# Design review of a minibinder against MinC

The target was the probable septum site-determining protein MinC from Eubacteriales.

Target sequence: MENGAKVISFKGTAEGLVITIPEEMETDRIMDQIAMKVKAAERFFRGAKLKVIYRGKKLSADEEKRLVNVMQENSSVTVEDVKYEVVPPPVEIEKPQNISGMPLRRIYFKDLEEGPCKFIRGTVRGGTRILFEGNVVVIGDVNPGSEIVAAGNVVIFGALRGMVHAGADGNRDAFVAALRLAPTQLRIGDIITRCPDTDEDGEIQPEIAVVREGRIYVEPL

Starting binder sequence: RSVYDRMMGVLDSGKVDGYPRDAAFLRRNAERLKAGEITEDEFNEIVLMALLPERVFELVLEAFAQ

In silico complex, binder last:
């Protein structure tokens, strides 16, 4: 199974820079493209300290060292770590502390408002990106490799295992709720975090994620 | 060219018309940069961490390469 020529791509994340390397690209070409990309975008990367996560082609330890050297020789970045990612790690979310007198879920539900809502009945499969200018409700699972971006709230009546961005216009008052909240990445407004997997896979434990004081908190429903 | 001008060039180019939410996000933060509410380094970090679609992130990097 041979593909035509592909290019290296960069993507920013909360943890650092993700580099996607075509599996069939030769090492010398990989290094040339990396050098070109970091040098061309030097002003963006200007003195940054980055963790590098790469996907696709697995590099040897020597090739990983060469990758780091190439990035640091062709830009002012400092590469703090390099790792290969086969399966995205679980997103960790701090569970909220008990808050005296008022559960977080009550605060965030007291002003339920009207707004456009997109209902998706069925599983959102990997490789699918859902974009909507309102609230999104999925009656089904959201699999790894999928992405949901909503200007408003996101509700998953099923297992959320993909990437989700609620409040995509920067609204930190948006929330994400699921019967099983295990996203690969979770973003509300401009706040990004990981979701911890504190229960067995497949077990229903409905939870809601909200932003408070610049951090994402998760609580049982 | 300032970071603000480079970002407005991308946003006005039509190349991000298929990503209106990401375009709005970039525009909002570019305006914060112009207003002095955030520094250029803060802007770059926000964009890096924003989980922009790969296509949009690549367009941003291309703008910075000019």
């Amino acid at each position: 199974m041979e593909n035509g020529a592909k290019v290296i791509s960069f993507k920013g994340t909360a943890e650092g820079l993700v580099i996607t390397i075509p599996e069939e690209m030769e090492t010398d070409r990989i290094m040339d493209q990396i050098a070109m990309k970091v040098k061309a975008a030097e002003r963006f990367f200007r003195g940054a300290k980055l963790k590098v996560i790469y996907r696709g082609k697995k590099l040897s330890a020597d090739e990983e060292k060469r990758l780091v050297n190439v990035m640091q020789e062709n830009s002012s970045v400092t590469v703090e770590d390099v790792k290969y990612e086969v399966v995205p790690p679980p997103v960790e979310i701090e569970k909220p502390q008990n808050i005296s007198g008022m559960p977080l879920r009550r605060i965030y539900f007291k002003d339920l408002e009207e707004g456009p809502c997109k209902f998706i009945r069925g599983t959102v499969r990997g490789g699918t990106r859902i974009l909507f200018e309102g609230n999104v409700v999925v009656i089904g699972d959201v699999n790894p490799g999928s992405e949901i971006v909503a200007a408003g709230n996101v509700v998953i009546f099923g297992a959320l295992r993909g990437m989700v961005h609620a409040g995509a216009d920067g609204n930190r008052d948006a929330f994400v709720a699921a019967l099983r909240l295990a996203p690969t990445q979770l973003r509300i407004g401009d706040i990004i975090t990981r979701c911890p997997d504190t229960d067995e896979d497949g077990e229903i434990q409905p939870e809601i994620a909200v932003v408070r004081e610049g951090r994402i908190y998760v609580e049982p429903l | 060219r300032s970071v603000y001008d480079r970002m407005m060039g991308v946003l006005d180019s039509g190349k991000v018309d298929g990503y209106p939410r990401d375009a709005a996000f970039l525009r909002r933060n570019a305006e914060r940069l112009k207003a002095g509410e955030i520094t250029e380094d803060e802007f770059n970090e926000i964009v890096l961490m924003a989980l922009l679609p790969e296509r949009v992130f690549e367009l941003v990097l291309e703008a910075f390469a000019q």

All structures and binding effects described here were computed, and none was measured.

1. The binder with F57R was a weaker predicted hit than the starting design, which remained the running best. Phe57, in binder helix 4, had rested against target Phe10, Lys11, Gly12, Leu17 and Phe44. With arginine there, the binder could not be placed reliably. This largely nonpolar patch probably suited an aromatic ring better than a charged group that is costly to bury.

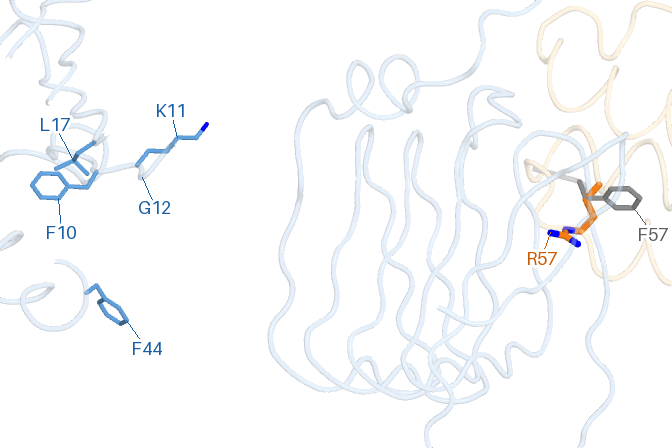
F57R, with the old side chain in gray, the new one in orange, and target Phe10, Lys11, Gly12, Leu17 and Phe44 in blue. Throughout, dashed lines are the polar contacts of just the one model drawn; the text counts only contacts that most of the models share.

2. When Y19Q was introduced into the running best, predicted binding declined. Tyr19 lay in a binder loop without a stable target contact, yet the glutamine variant had no dependable pose. The contacts did not explain the loss, though the ring may have supported the binder's own fold.

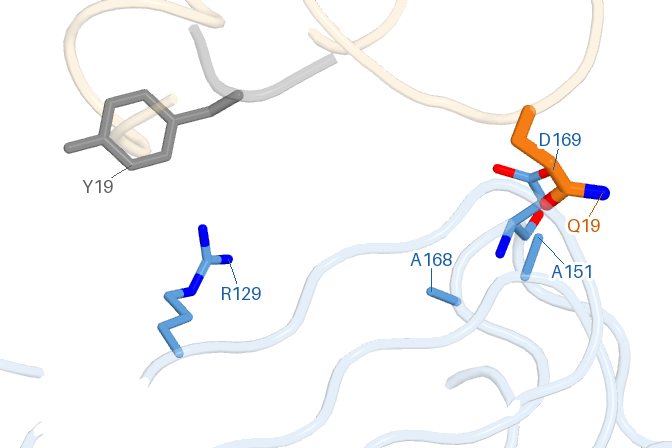
Y19Q, shown with target Arg129, Ala151, Ala168 and Asp169.

3. The binder with R28K was expected to bind about as avidly as the running best. Arg28, in binder helix 2, had leaned on target Asp169, whereas lysine found no lasting partner and the pose shifted. That contact apparently mattered little, and the swap was not kept.

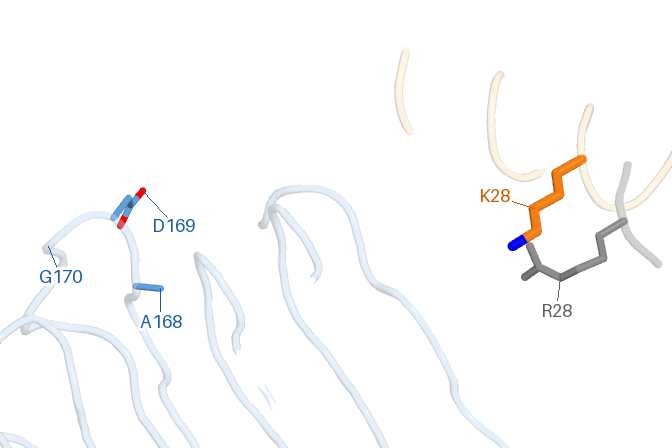
R28K, shown with target Ala168, Asp169 and Gly170.

4. Following L48I, the binder was predicted to bind more weakly. Leu48, in binder helix 3, had made a backbone-to-backbone hydrogen bond with target Thr13 and packed against target Phe44. Isoleucine left the pose uncertain. It is similarly hydrophobic but branches closer to the backbone, so side-chain shape probably mattered here.

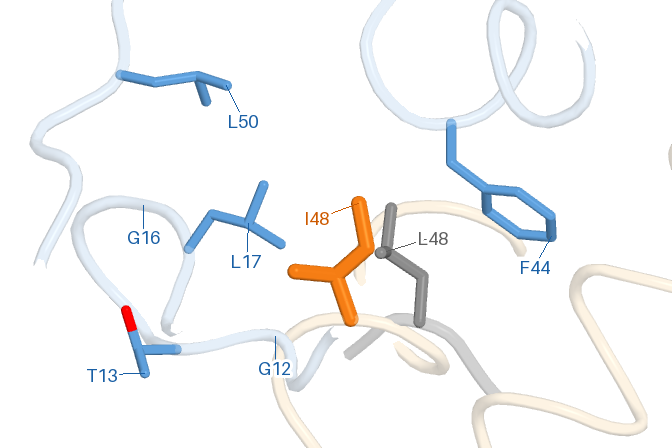
L48I, shown with target Gly12, Thr13, Leu17 and Phe44.

5. The binder with R21Q was modelled as a hit comparable to the running best and was not adopted. Arg21, in binder helix 2, had lain against target Glu133. In a shifted pose, glutamine only grazed target Gly170 and Asn171, suggesting that neither the positive charge nor the original contact was essential.

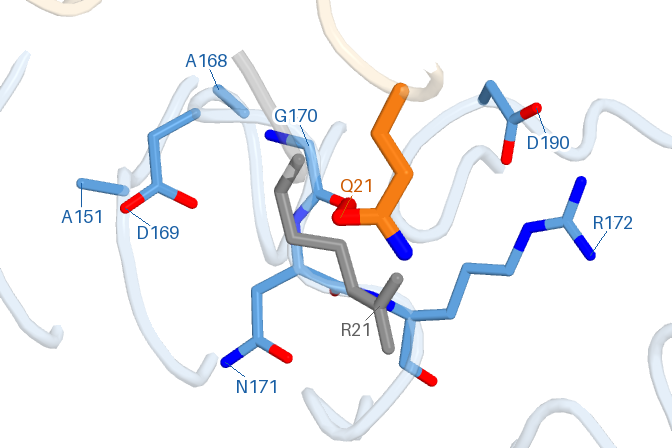
R21Q, shown with target Asp169, Gly170, Asn171 and Arg172.

6. When E40W was introduced, modelled binding declined. Glu40, in binder helix 3, had formed salt bridges with target Arg43 and Arg46, and the tryptophan variant yielded no trustworthy placement. A bulky neutral ring cannot balance the charge of these arginines, which likely accounted for the loss.

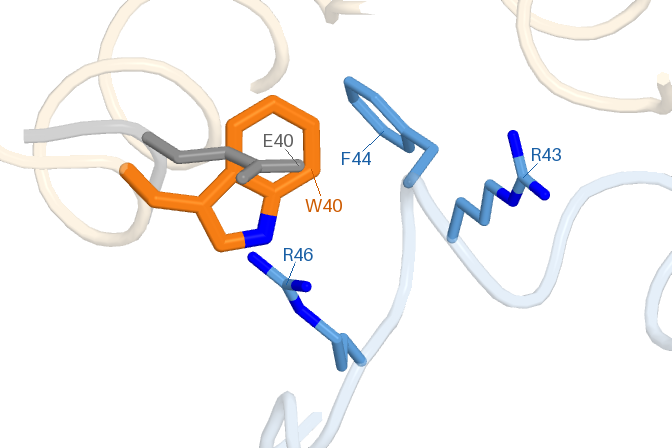
E40W, shown with target Arg43, Phe44 and Arg46.

7. The binder with E54Y was expected to bind less avidly than the running best. Glu54, in binder helix 4, had sat against Ser9 on a target strand and hydrogen-bonded to it. With tyrosine, the binding mode was uncertain. Tyrosine can also form hydrogen bonds, but its rigid ring may not have fitted the same space.

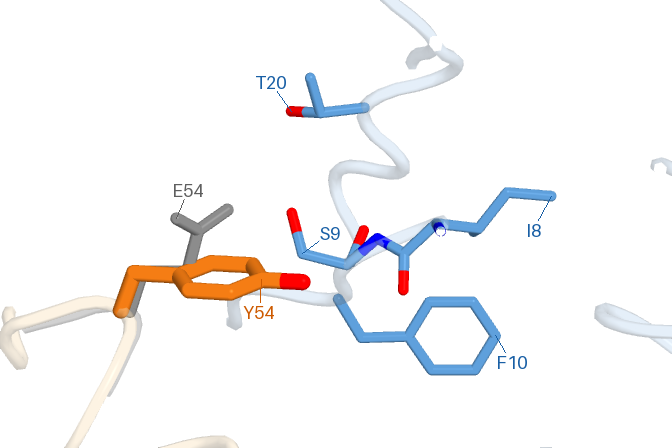
E54Y, shown with target Ile8, Ser9, Phe10 and Thr20.

8. Following E45R, the binder was predicted to bind more strongly, and it became the running best. Glu45, in binder helix 3, had lacked a consistent target partner. Arginine hydrogen-bonded to the backbone of target Phe44 and Arg46 and rested on target Ala48. The pose shifted, and binder Phe64 gained contact with target Ala41. Arginine's reach and hydrogen-bond donors probably suited this spot, where a target helix gives way to a loop and backbone carbonyls tend to be available.

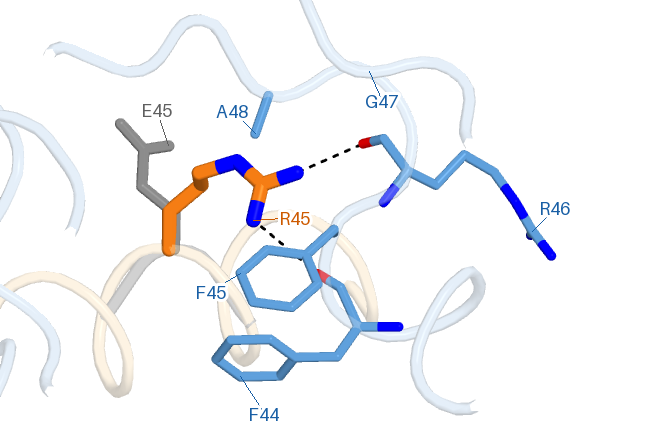
E45R, shown with target Phe44, Phe45, Arg46, Gly47 and Ala48.

9. The binder with G18Y was a weaker predicted hit than the running best, which now carried E45R. Gly18, in a binder loop, had made no persistent target contact. Tyrosine hydrogen-bonded to the backbone of target Leu221, but in a different pose. Glycine may have allowed a loop shape that tyrosine could not, outweighing the new bond.

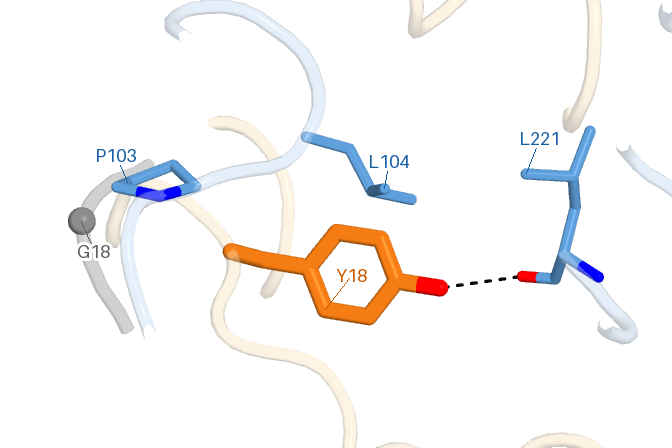
G18Y, shown with target Pro103, Leu104 and Leu221.

10. When R21A was introduced into the running best, predicted binding declined sharply. Binder Arg21 no longer had a stable target contact by this stage, so the contacts did not explain why the alanine variant lacked a reliable pose. Since glutamine had been tolerated in the starting design, a longer polar side chain may have served the binder's own structure.

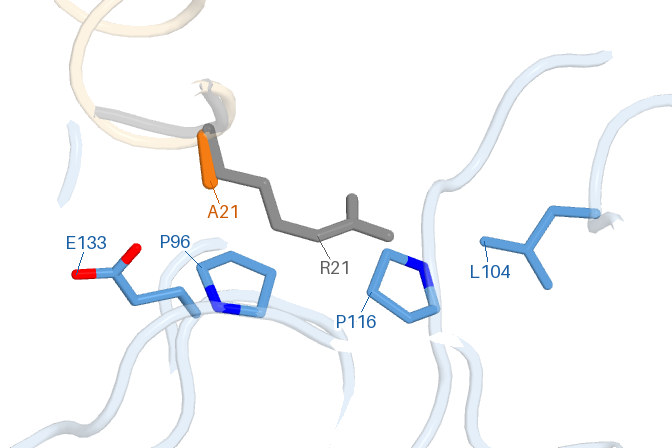
R21A, shown with target Pro96, Leu104, Pro116 and Glu133.

11. The binder with R1K was expected to bind about as avidly as the running best and was not carried forward. At the binder's N-terminus, arginine and lysine each hydrogen-bonded to target Arg43 through their own backbone, although the pose shifted. Such a bond need not depend on the side chain, which plausibly explained the tolerance.

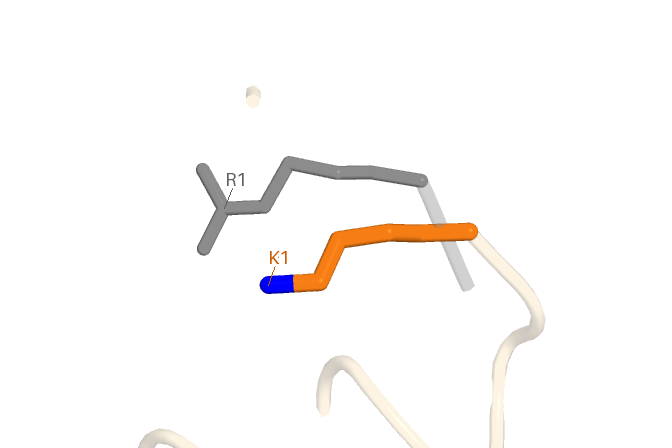
R1K, with no target residue near enough to be drawn.

12. Following M49Y, the binder was computed to bind more strongly, and the swap joined E45R in the running best. Met49, in binder helix 3, had touched target Ala14, while tyrosine covered both Ala14 and Glu15. As the pose shifted, two hydrogen bonds to the target backbone disappeared, from binder Asn44 to target Phe44 and from binder Leu48 to target Thr13. The ring's broader surface may have helped, but the contacts alone did not show why the trade was favorable.

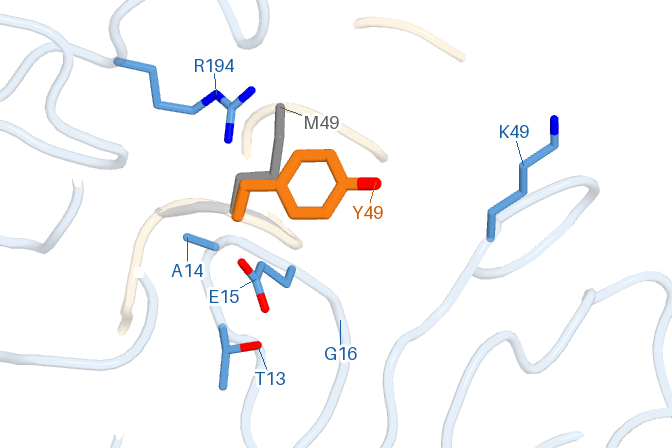
M49Y, shown with target Thr13, Ala14, Glu15 and Gly16.

13. The binder with R1P was a comparable predicted hit to the running best, which stayed unchanged. Proline preserved the hydrogen bond from the binder's backbone to target Arg43. Together with the lysine result, this suggested that the first residue needed neither length nor a charged side chain.

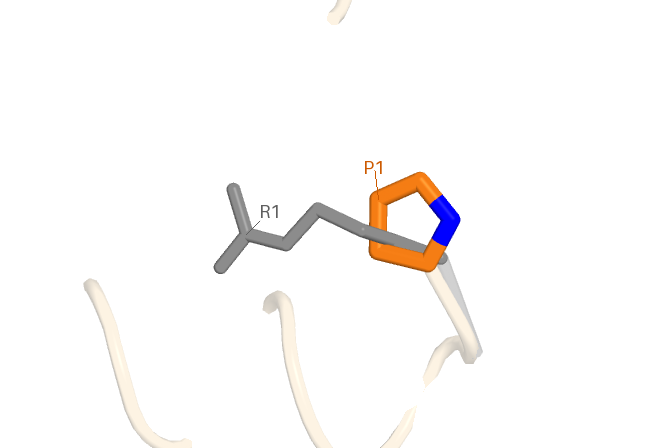
R1P, with no target residue within drawing distance.

14. When E54W was introduced, modelled binding fell steeply. Binder Glu54 had been hydrogen-bonded to target Ser9 and nestled against both Ser9 and Lys11, whereas the tryptophan variant could not be positioned with confidence. Both aromatics tried here had lost ground, pointing to a preference for a slimmer, polar side chain, perhaps an acidic one given the nearby lysine.

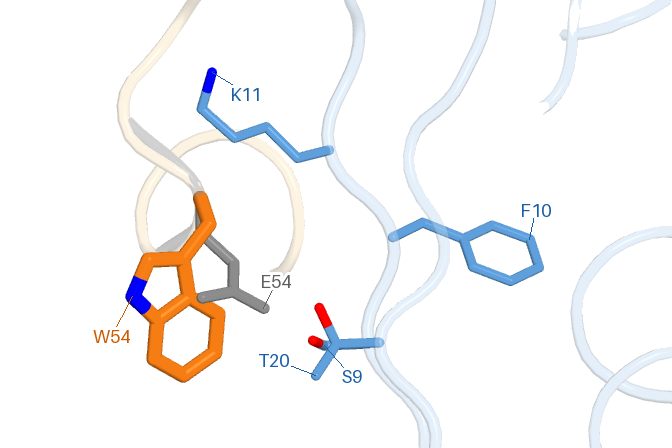
E54W, shown with target Ser9, Phe10, Lys11 and Thr20.

15. The binder with E40Y was expected to bind far less avidly than the running best. Binder Glu40 had held a salt bridge to target Arg43, while tyrosine simply lay against target Arg43 and Arg46. In the shifted pose, binder Asn44 regained its bond to the backbone of target Phe44, but binder Arg1 lost its bond to target Arg43 and binder Phe64 left target Ala41. As with tryptophan, an aromatic ring seemed a poor substitute for the negative charge.

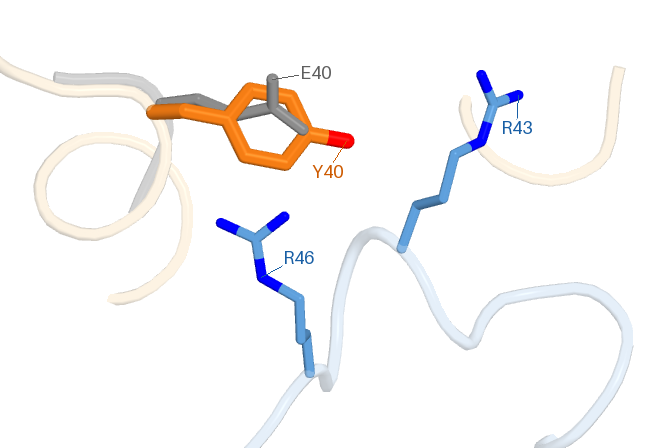
E40Y, shown with target Arg43 and Arg46.

16. Following S2Y, the binder was predicted to bind much more weakly. Ser2, in the binder's N-terminal loop, had only brushed target Arg43, and tyrosine pressed against it. Binder Leu48 recovered its backbone bond with target Thr13, and binder Arg6 no longer sat near the like charge of target Arg43. However, binder Arg1 lost its bond to that arginine, and binder Tyr49 lost contact with target Glu15. The ring may have crowded the N-terminus, though these mixed changes did not explain so large a drop.

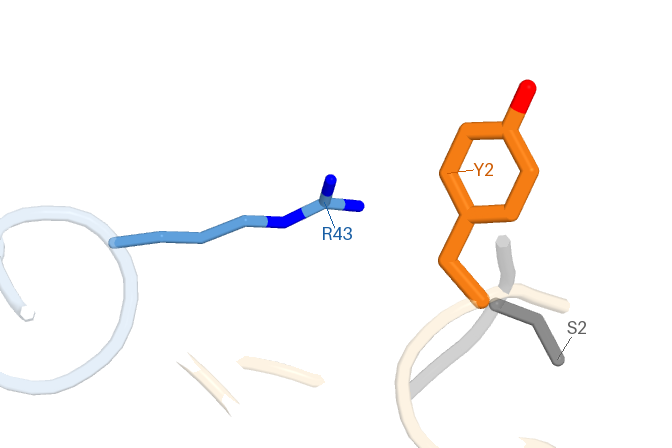
S2Y, shown with target Arg43.

17. The binder with L51N was a far stronger predicted hit than the running best and replaced it. Leu51, in the loop between binder helices 3 and 4, had merely rested on target Thr13. Asparagine kept that contact and added a backbone-to-backbone hydrogen bond with target Gly12 and a side-chain bond to the backbone of target Ala14. The bonds from binder Asn44 to target Phe44 and binder Leu48 to target Thr13 also returned, while binder Tyr49 and Phe64 parted from target Glu15 and Ala41, respectively. A small amide probably suited this stretch because it could bond to backbone groups that leucine could only cover.

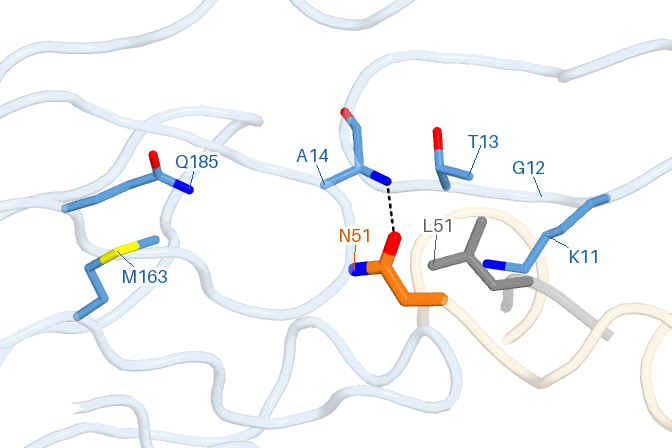
L51N, shown with target Lys11, Gly12, Thr13 and Ala14.

The best design overall carried E45R/M49Y/L51N. It was predicted to bind far better than the start, with a confidently modelled interface.

Final binder sequence: RSVYDRMMGVLDSGKVDGYPRDAAFLRRNAERLKAGEITEDEFNRIVLYANLPERVFELVLEAFAQ

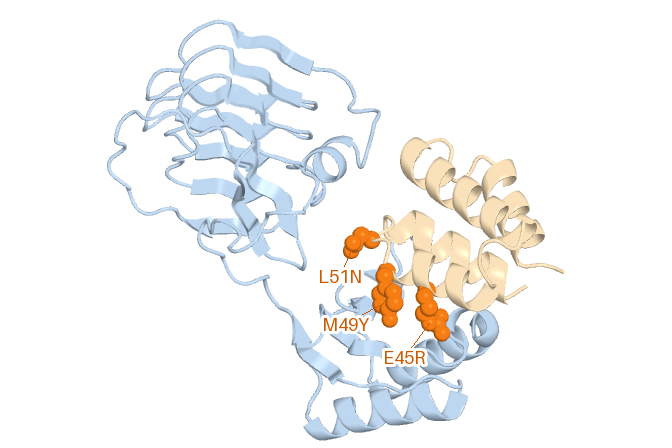
The whole final complex, with the target in pale blue, the binder in pale orange and the side chains changed from the start as orange spheres.

The predictions favored a hydrophobic center on binder helices 3 and 4. Binder Val47, Leu48, Phe57, Val60, Leu61 and Phe64 gathered around target Phe44, with Phe57 and Leu61 also reaching target Phe10. Only positions 48 and 57 of this group were varied, and they preferred leucine to isoleucine and phenylalanine to arginine.

Around that center, the models favored hydrogen bonds to the target's backbone, from a long donor such as arginine at binder position 45 and a small amide at 51, along with tyrosine at 49 over target Ala14. They also favored keeping binder Glu40 opposite target Arg43 and binder Glu54 beside target Ser9. Binder Asn44 and Glu58 supplied further bonds to the target's backbone, and Glu58 a salt bridge to target Lys37, though neither was varied.

The predictions argued against aromatics at binder positions 2, 18, 40 and 54, and against assuming that residues without stable target contacts, such as binder Tyr19 or Arg21, could be trimmed freely.